User: The target is an ABM domain-containing protein from Caulobacteraceae. Where does this 68-residue minibinder sit on it?

Target: MALMVTYDEPNVSREDYDAVRAQVGWENAPPMGCLLHMSYFDDAGFHTVDIWNSQAELDAYLAKRFNPALKVLQLPDAAPKAIDLHLVAASPALEKYFLPAAAVD

Starting binder: MIPAEVLDALKELYRELAAEVARRTGSPSDAPRVRIRIFDSPEDGRTIVHLHARNGNVEVDLFLPLRD

Co-folded model of the target and the binder:
């Protein structure tokens, strides 16, 4: 079951985000199961919206890579929200060449 | 090898993402920097196309595993 995962935190800085991203090493090892990662800053703080292929892949990433990175950097634990997705769809051109999201059957 | 049709679709997706980033950030003039990288997953050997865009306060990553 594909997931939407959100995180909203008023106290995360751009420097904090950049440090975590560098520590987890996405540029050298993309996270297995992450399909889309968006982050942005506004007046309410830091926000992310992700699409993940499965709960199991999300849980593995959090346990093996993300949570240890927070500990190394001495940053507070995160509590992202996860919502099961009814449907994930992409344009037909992308679905022709890429695996479909594991959502609705 | 990634077919040209697939690369064209990724460019189209990027333009849509860049427009949305600009709208949400109020960043009127600069197109986001976009990088496309291609990896072979060490876990299952599947090729993954990574699209990365950043513009000021917004960052977007798209990870697209190719079909076998």
């Amino acid at each position: 079951m594909a997931l939407m995962v959100t995180y909203d935190e008023p106290n995360v800085s751009r420097e904090d985000y950049d440090a975590v991203r560098a520590q987890v090493g996405w540029e050298n090892a993309p996270p297995m199961g992450c399909l889309l990662h968006m982050s942005y800053f506004d007046d309410a703080g830091f926000h992310t919206v992700d699409i993940w292929n499965s709960q199991a892949e999300l849980d593995a990433y959090l346990a093996k890579r993300f949570n240890p990175a927070l500990k190394v950097l001495q940053l507070p634990d995160a509590a992202p929200k996860a919502i099961d997705l009814h449907l994930v769809a992409a344009s037909p051109a992308l679905e022709k060449y890429f695996l479909p999201a594991a959502a609705v059957d | 090898m990634i077919p040209a049709e697939v690369l064209d679709a990724l460019k189209e997706l990027y333009r849509e993402l860049a427009a949305e980033v600009a709208r949400r950030t109020g960043s009127p003039s600069d197109a986001p920097r976009v990088r496309i990288r291609i990896f072979d997953s060490p876990e299952d050997g599947r090729t993954i196309v990574h699209l990365h865009a950043r513009n000021g306060n917004v960052e977007v990553d798209l990870f697209l595993p190719l079909r076998d």

Model: The binder's third strand pairs with the target strand running from L35 to F41. Flanking it are target loop W26–C34, the helix bearing R14, D18 and R21, and the stretch around Y97 and F98. All structures here are computed, and each effect on binding is a model's judgment of the interface, not a measurement.

User: What do binder edits N55→D and L66→E do?

Model: They are predicted to impair binding. N55, in the second strand, has no steady contact, while loop residue L66 rests on target F98. The model cannot place the variant reliably, so the cause is unclear. The starting design remains the incumbent.

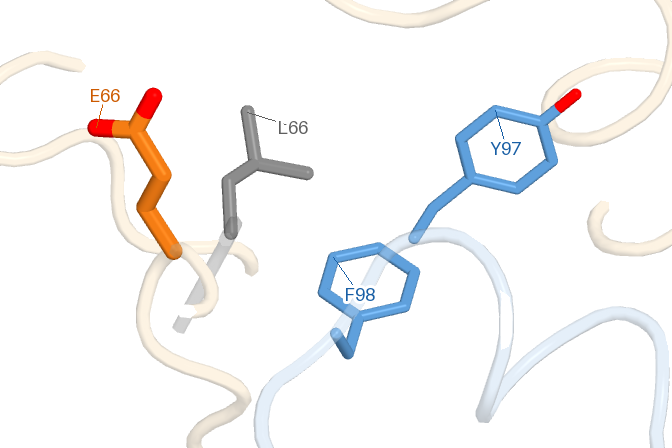
L66→E overlaid on the earlier pose near target Y97 and F98, with the old side chain gray, the new orange and target residues blue. These views use one predicted model apiece and draw its polar contacts as dashes; a bond that most other predictions lack is treated as absent in the text.

User: And A9→E with L10→A, in the first helix?

Model: Predicted affinity increases, making this the incumbent. L10's packing on target L94 disappears, as does binder P3's on target Y97, and neither new side chain finds a steady partner. The contacts don't explain the gain.

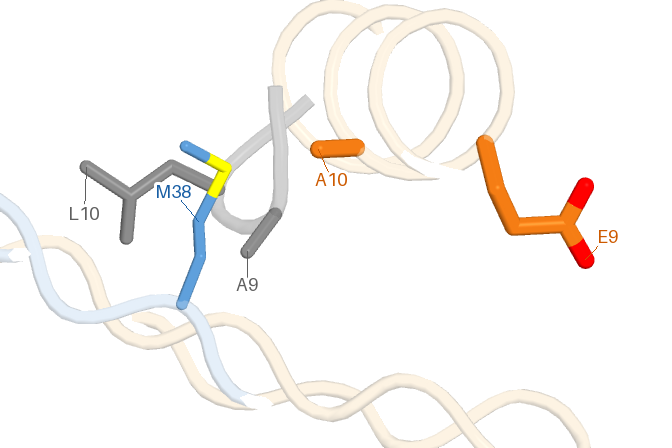
L10→A and A9→E with target M38, the old binder overlaid on the new pose.

User: What about M1→K, R54→E and F63→L?

Model: This variant is expected to be a weaker binder. Position 1 stays out of contact, and position 54 loses its salt bridge to target D18. In the third strand, F63 lies against target W26, P30, P31 and C34; leucine gains packing on L35 but misses P31. It may fill this hydrophobic patch less well, though the edits aren't separated.

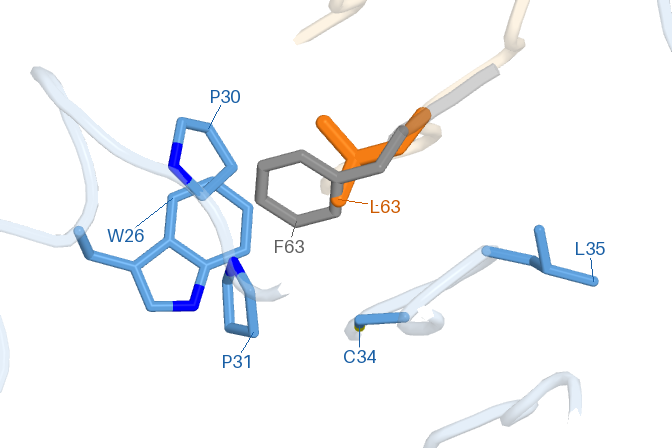
F63→L among target W26, P30, P31, C34 and L35.

User: V60→A with F63→Y?

Model: Predicted affinity decreases sharply, and no dependable pose emerges. V60, also in the third strand, packs against target M38. Alanine offers less hydrophobic surface and tyrosine brings a hydroxyl to a nonpolar patch, so either could contribute.

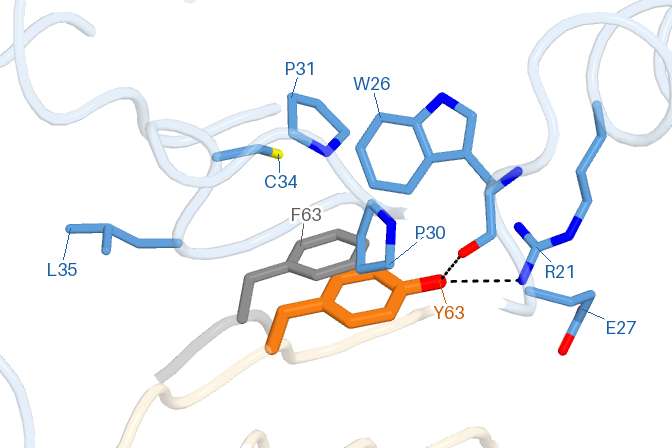
F63→Y near target W26, P30, P31 and C34.

User: How do I2→P and V6→A fare?

Model: The variant is much less likely to bind, by the model, and its placement is uncertain. Neither residue steadily touches the target in the incumbent, so contacts offer no explanation. The start of the binder's helix might be disturbed.

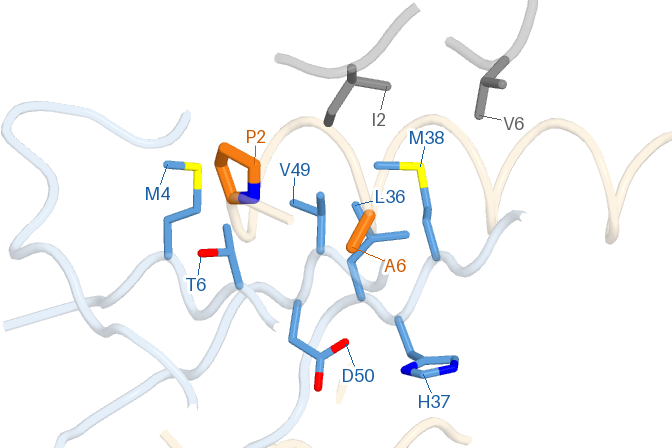
V6→A and I2→P overlaid on the earlier pose, with target residues including L36, H37 and M38.

User: Suppose we take E59→W and L66→Q.

Model: They are predicted to impair binding, with no trustworthy pose. E59, on the pairing strand, forms a salt bridge with target R21 that tryptophan cannot make. That is a plausible cost, though L66, against target F98, changes too.

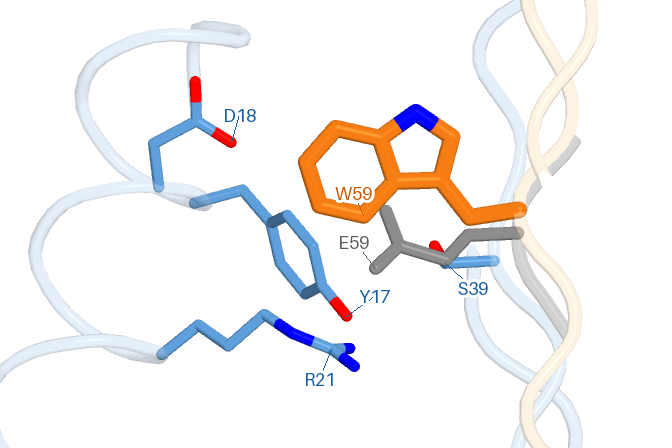
E59→W beside target Y17, D18, R21 and S39.

User: R46→Q and V49→I, in the second strand?

Model: A weaker binder is expected. R46 only grazes target L99, while V49 packs against target F98. Isoleucine might crowd that spot, but the variant's pose is too uncertain to tell.

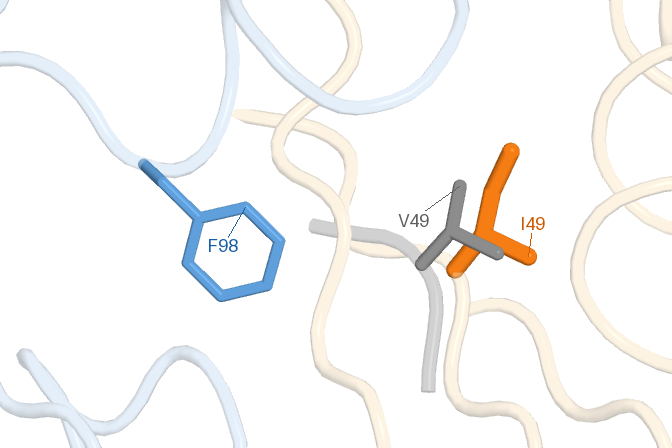
V49→I next to target F98.

User: What happens with V21→T and N57→E?

Model: Predicted affinity decreases greatly, leaving no reliable pose. Helix residue V21 has no steady contact. Loop residue N57 hydrogen-bonds to target R14 and pairs backbones with F41. Glutamate might fit that turn poorly, or threonine might unsettle the helix.

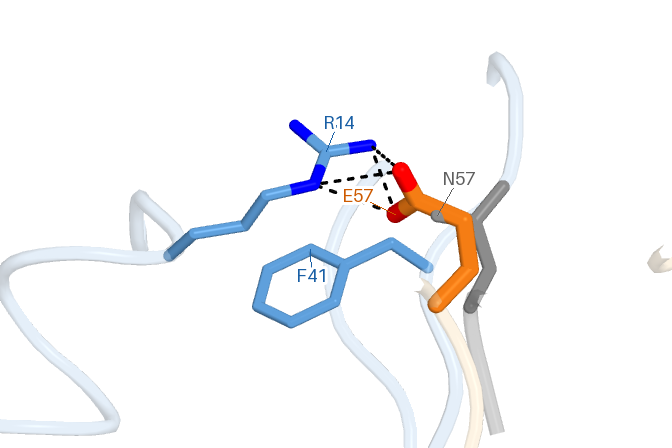
N57→E near target R14 and F41.

User: Consider Y14→A, F39→I and L66→E.

Model: Together they are predicted to improve binding greatly, and become part of the incumbent. Helix position 14 touches nothing steadily either way. In the first strand, I39 keeps F39's packing on target E27 and P30 but drops N28, and E66 lets go of target F98. Meanwhile binder I2 reaches target Y97, V6 meets A93, and E9 hydrogen-bonds to S91. Perhaps the helix seats better, but no single edit can be credited. L66→E also appears in an earlier losing variant, so its partners matter.

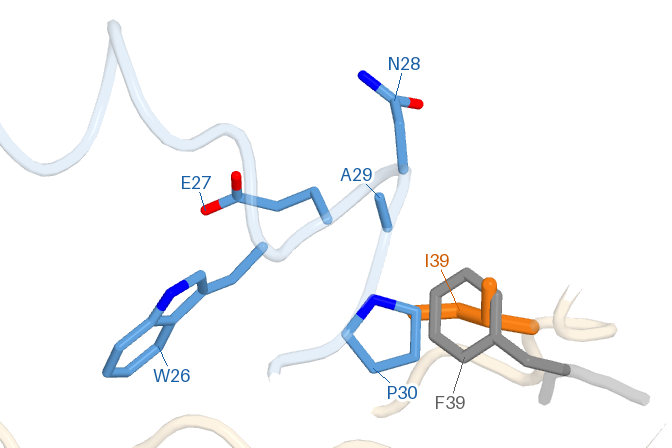
F39→I beside the target loop from W26 to P30.

User: E9→A with L62→Q?

Model: By the model, this is far less likely to bind, and it has no convincing pose. Alanine cannot make E9's hydrogen bond to target S91, and glutamine puts a polar group where L62 packs on target L36. The starting design tolerates A9, which casts some suspicion on L62→Q.

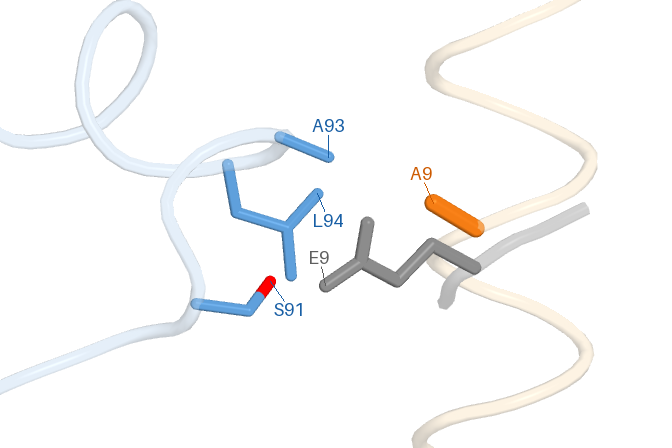
E9→A near target S91, A93 and L94.

User: And E9→D with N57→Y?

Model: The result is expected to be a much weaker binder. D9 retains target A93 but loses S91 and L94, probably because it is shorter. Y57 gives up the hydrogen bond to target R14 and packing on F41, merely brushing S39 and Y40. Both ends of the site lose contacts.

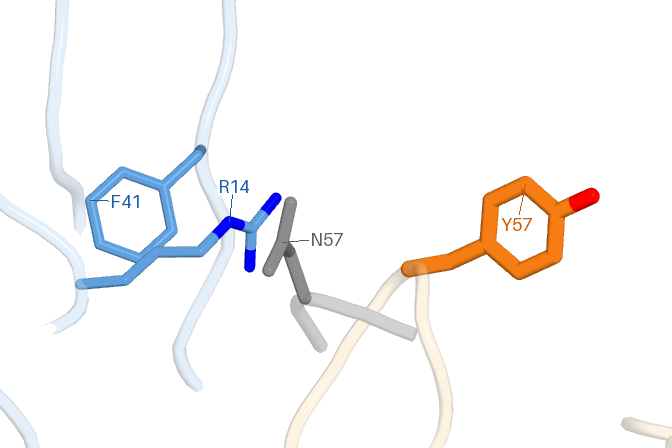
N57→Y near target R14 and F41.

User: What of I36→Q and D40→K, in the first strand?

Model: Predicted affinity increases, and the incumbent takes both. Neither original residue contacts the target steadily; Q36 doesn't either, and K40 just skims target N28. Lysine might suit the target's net negative charge, but no contact accounts for the gain.

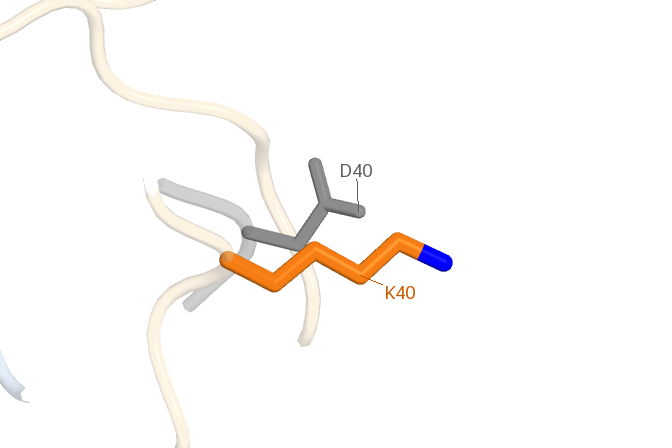
D40→K, with no target residue close enough to draw.

User: R37→Q together with F63→Y?

Model: The pair is predicted to impair binding. In the first strand, Q37 replaces packing on target E27 with a hydrogen bond to its backbone. Y63 hydrogen-bonds to target W26's backbone but loses P31, as leucine does. New hydrogen bonds apparently don't make up for what is lost.

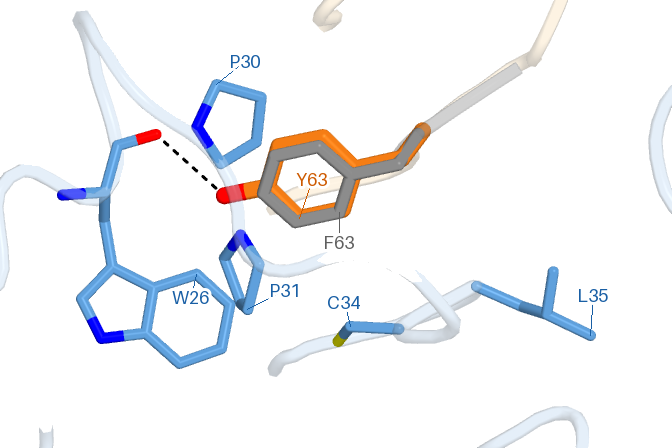
F63→Y among target W26, P30, P31, C34 and L35.

User: How about V6→F and F63→I?

Model: That variant is less likely to bind, by the model. F6 extends the helix's contact from target Y97 to A93 and L94, but I63 misses target P31, and binder E59 loses its salt bridge to target R21. The repeated loss of P31 suggests phenylalanine fits best at 63, although that position never changes alone.

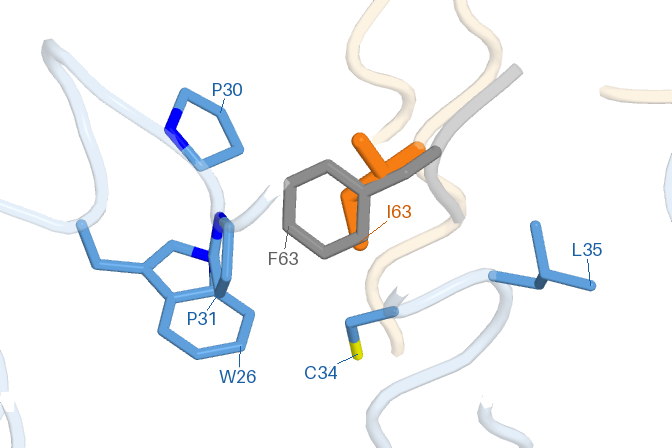
F63→I against target W26, P30, P31, C34 and L35.

User: R35→E and L51→S?

Model: A stronger binder is expected, and it becomes the incumbent. Neither strand position has a steady contact before or after. Elsewhere, binder I2 and V49 settle on target F98, and R67 hydrogen-bonds to target E95's backbone, so the benefit may be indirect.

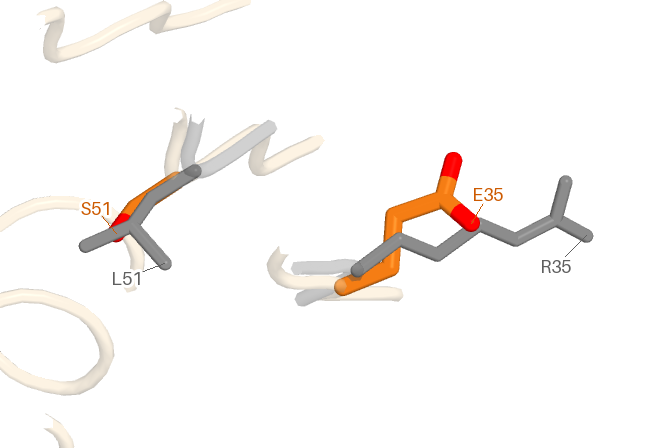
R35→E and L51→S, with no target residue near enough to draw.

User: What do E9→F, S41→L and D61→H do?

Model: Predicted affinity decreases. First-strand L41 adds target P30 to the existing M32 contact, but F9 only packs against target S91 instead of hydrogen-bonding. H61 keeps the strand pairing with target H37 yet loses the salt bridge to R21. Those polar contacts probably matter more than the added packing.

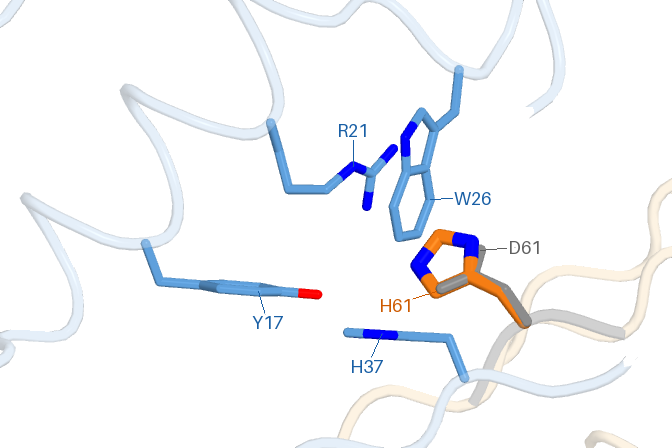
D61→H beside target Y17, R21, W26 and H37.

User: And R37→Y, E43→Q and R67→W?

Model: These are predicted to impair binding. Y37 still packs on target E27, but loop residue Q43 loses target M32 and the salt bridge to R65. Near the binder's tail, R67 hydrogen-bonds to the backbones of target E95, Y97 and L99; W67 bonds only to Y97 and trades packing on F98 and L99 for P100. Either loss could be responsible.

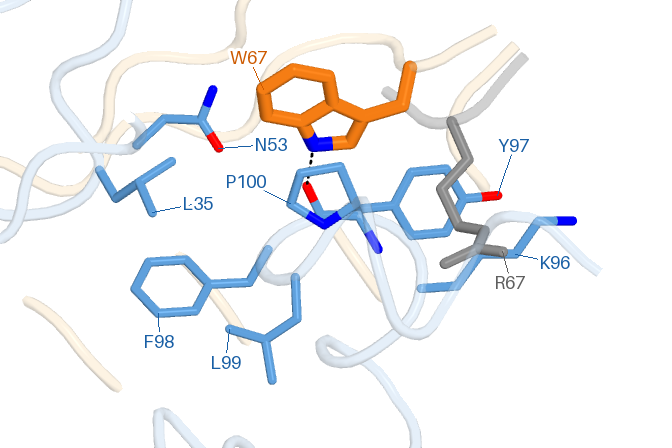
R67→W by the target stretch from K96 to P100.

User: Which design is best overall?

Model: The incumbent carrying A9→E, L10→A, Y14→A, R35→E, I36→Q, F39→I, D40→K, L51→S and L66→E. It is expected to be a much stronger binder than the start, and its interface is modelled with confidence.

Final binder: MIPAEVLDEAKELARELAAEVARRTGSPSDAPRVEQRIIKSPEDGRTIVHSHARNGNVEVDLFLPERD

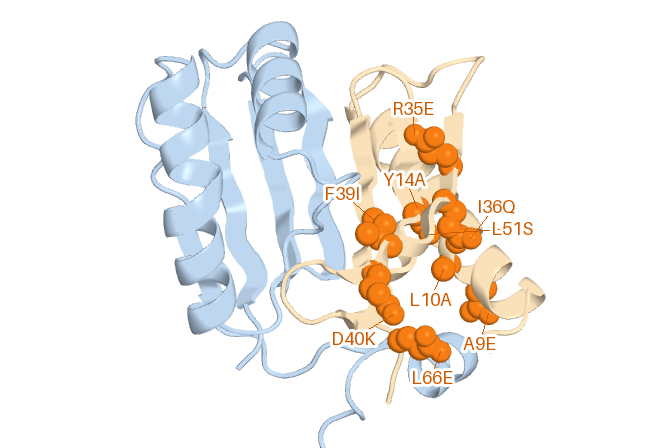
The final complex, target pale blue and binder pale orange, with side chains that differ from the start as orange spheres.

User: So what does this target want from a binder?

Model: The predictions favor a strand whose backbone pairs with target L35, H37 and S39 through binder positions 63, 61 and 59. Along it, they favor acidic E59 and D61 facing target R21, hydrophobic V60 and L62 on target M38 and L36, and F63 spanning target W26, P30, P31 and C34.

Around that strand, they favor binder N57 by target F41, E9 reaching target S91, E43 meeting target R65, and R67 holding the target backbone around Y97. Modest hydrophobic side chains at binder positions 2, 6 and 49 cover target Y97 and F98.

They argue against replacing F63, shrinking or making polar the strand's hydrophobic residues, and swapping hydrogen bonds or salt bridges for bulk. Because the edits come in groups, these preferences are inferences, and positions without direct contact also deserve attention, since every improving variant changes at least one.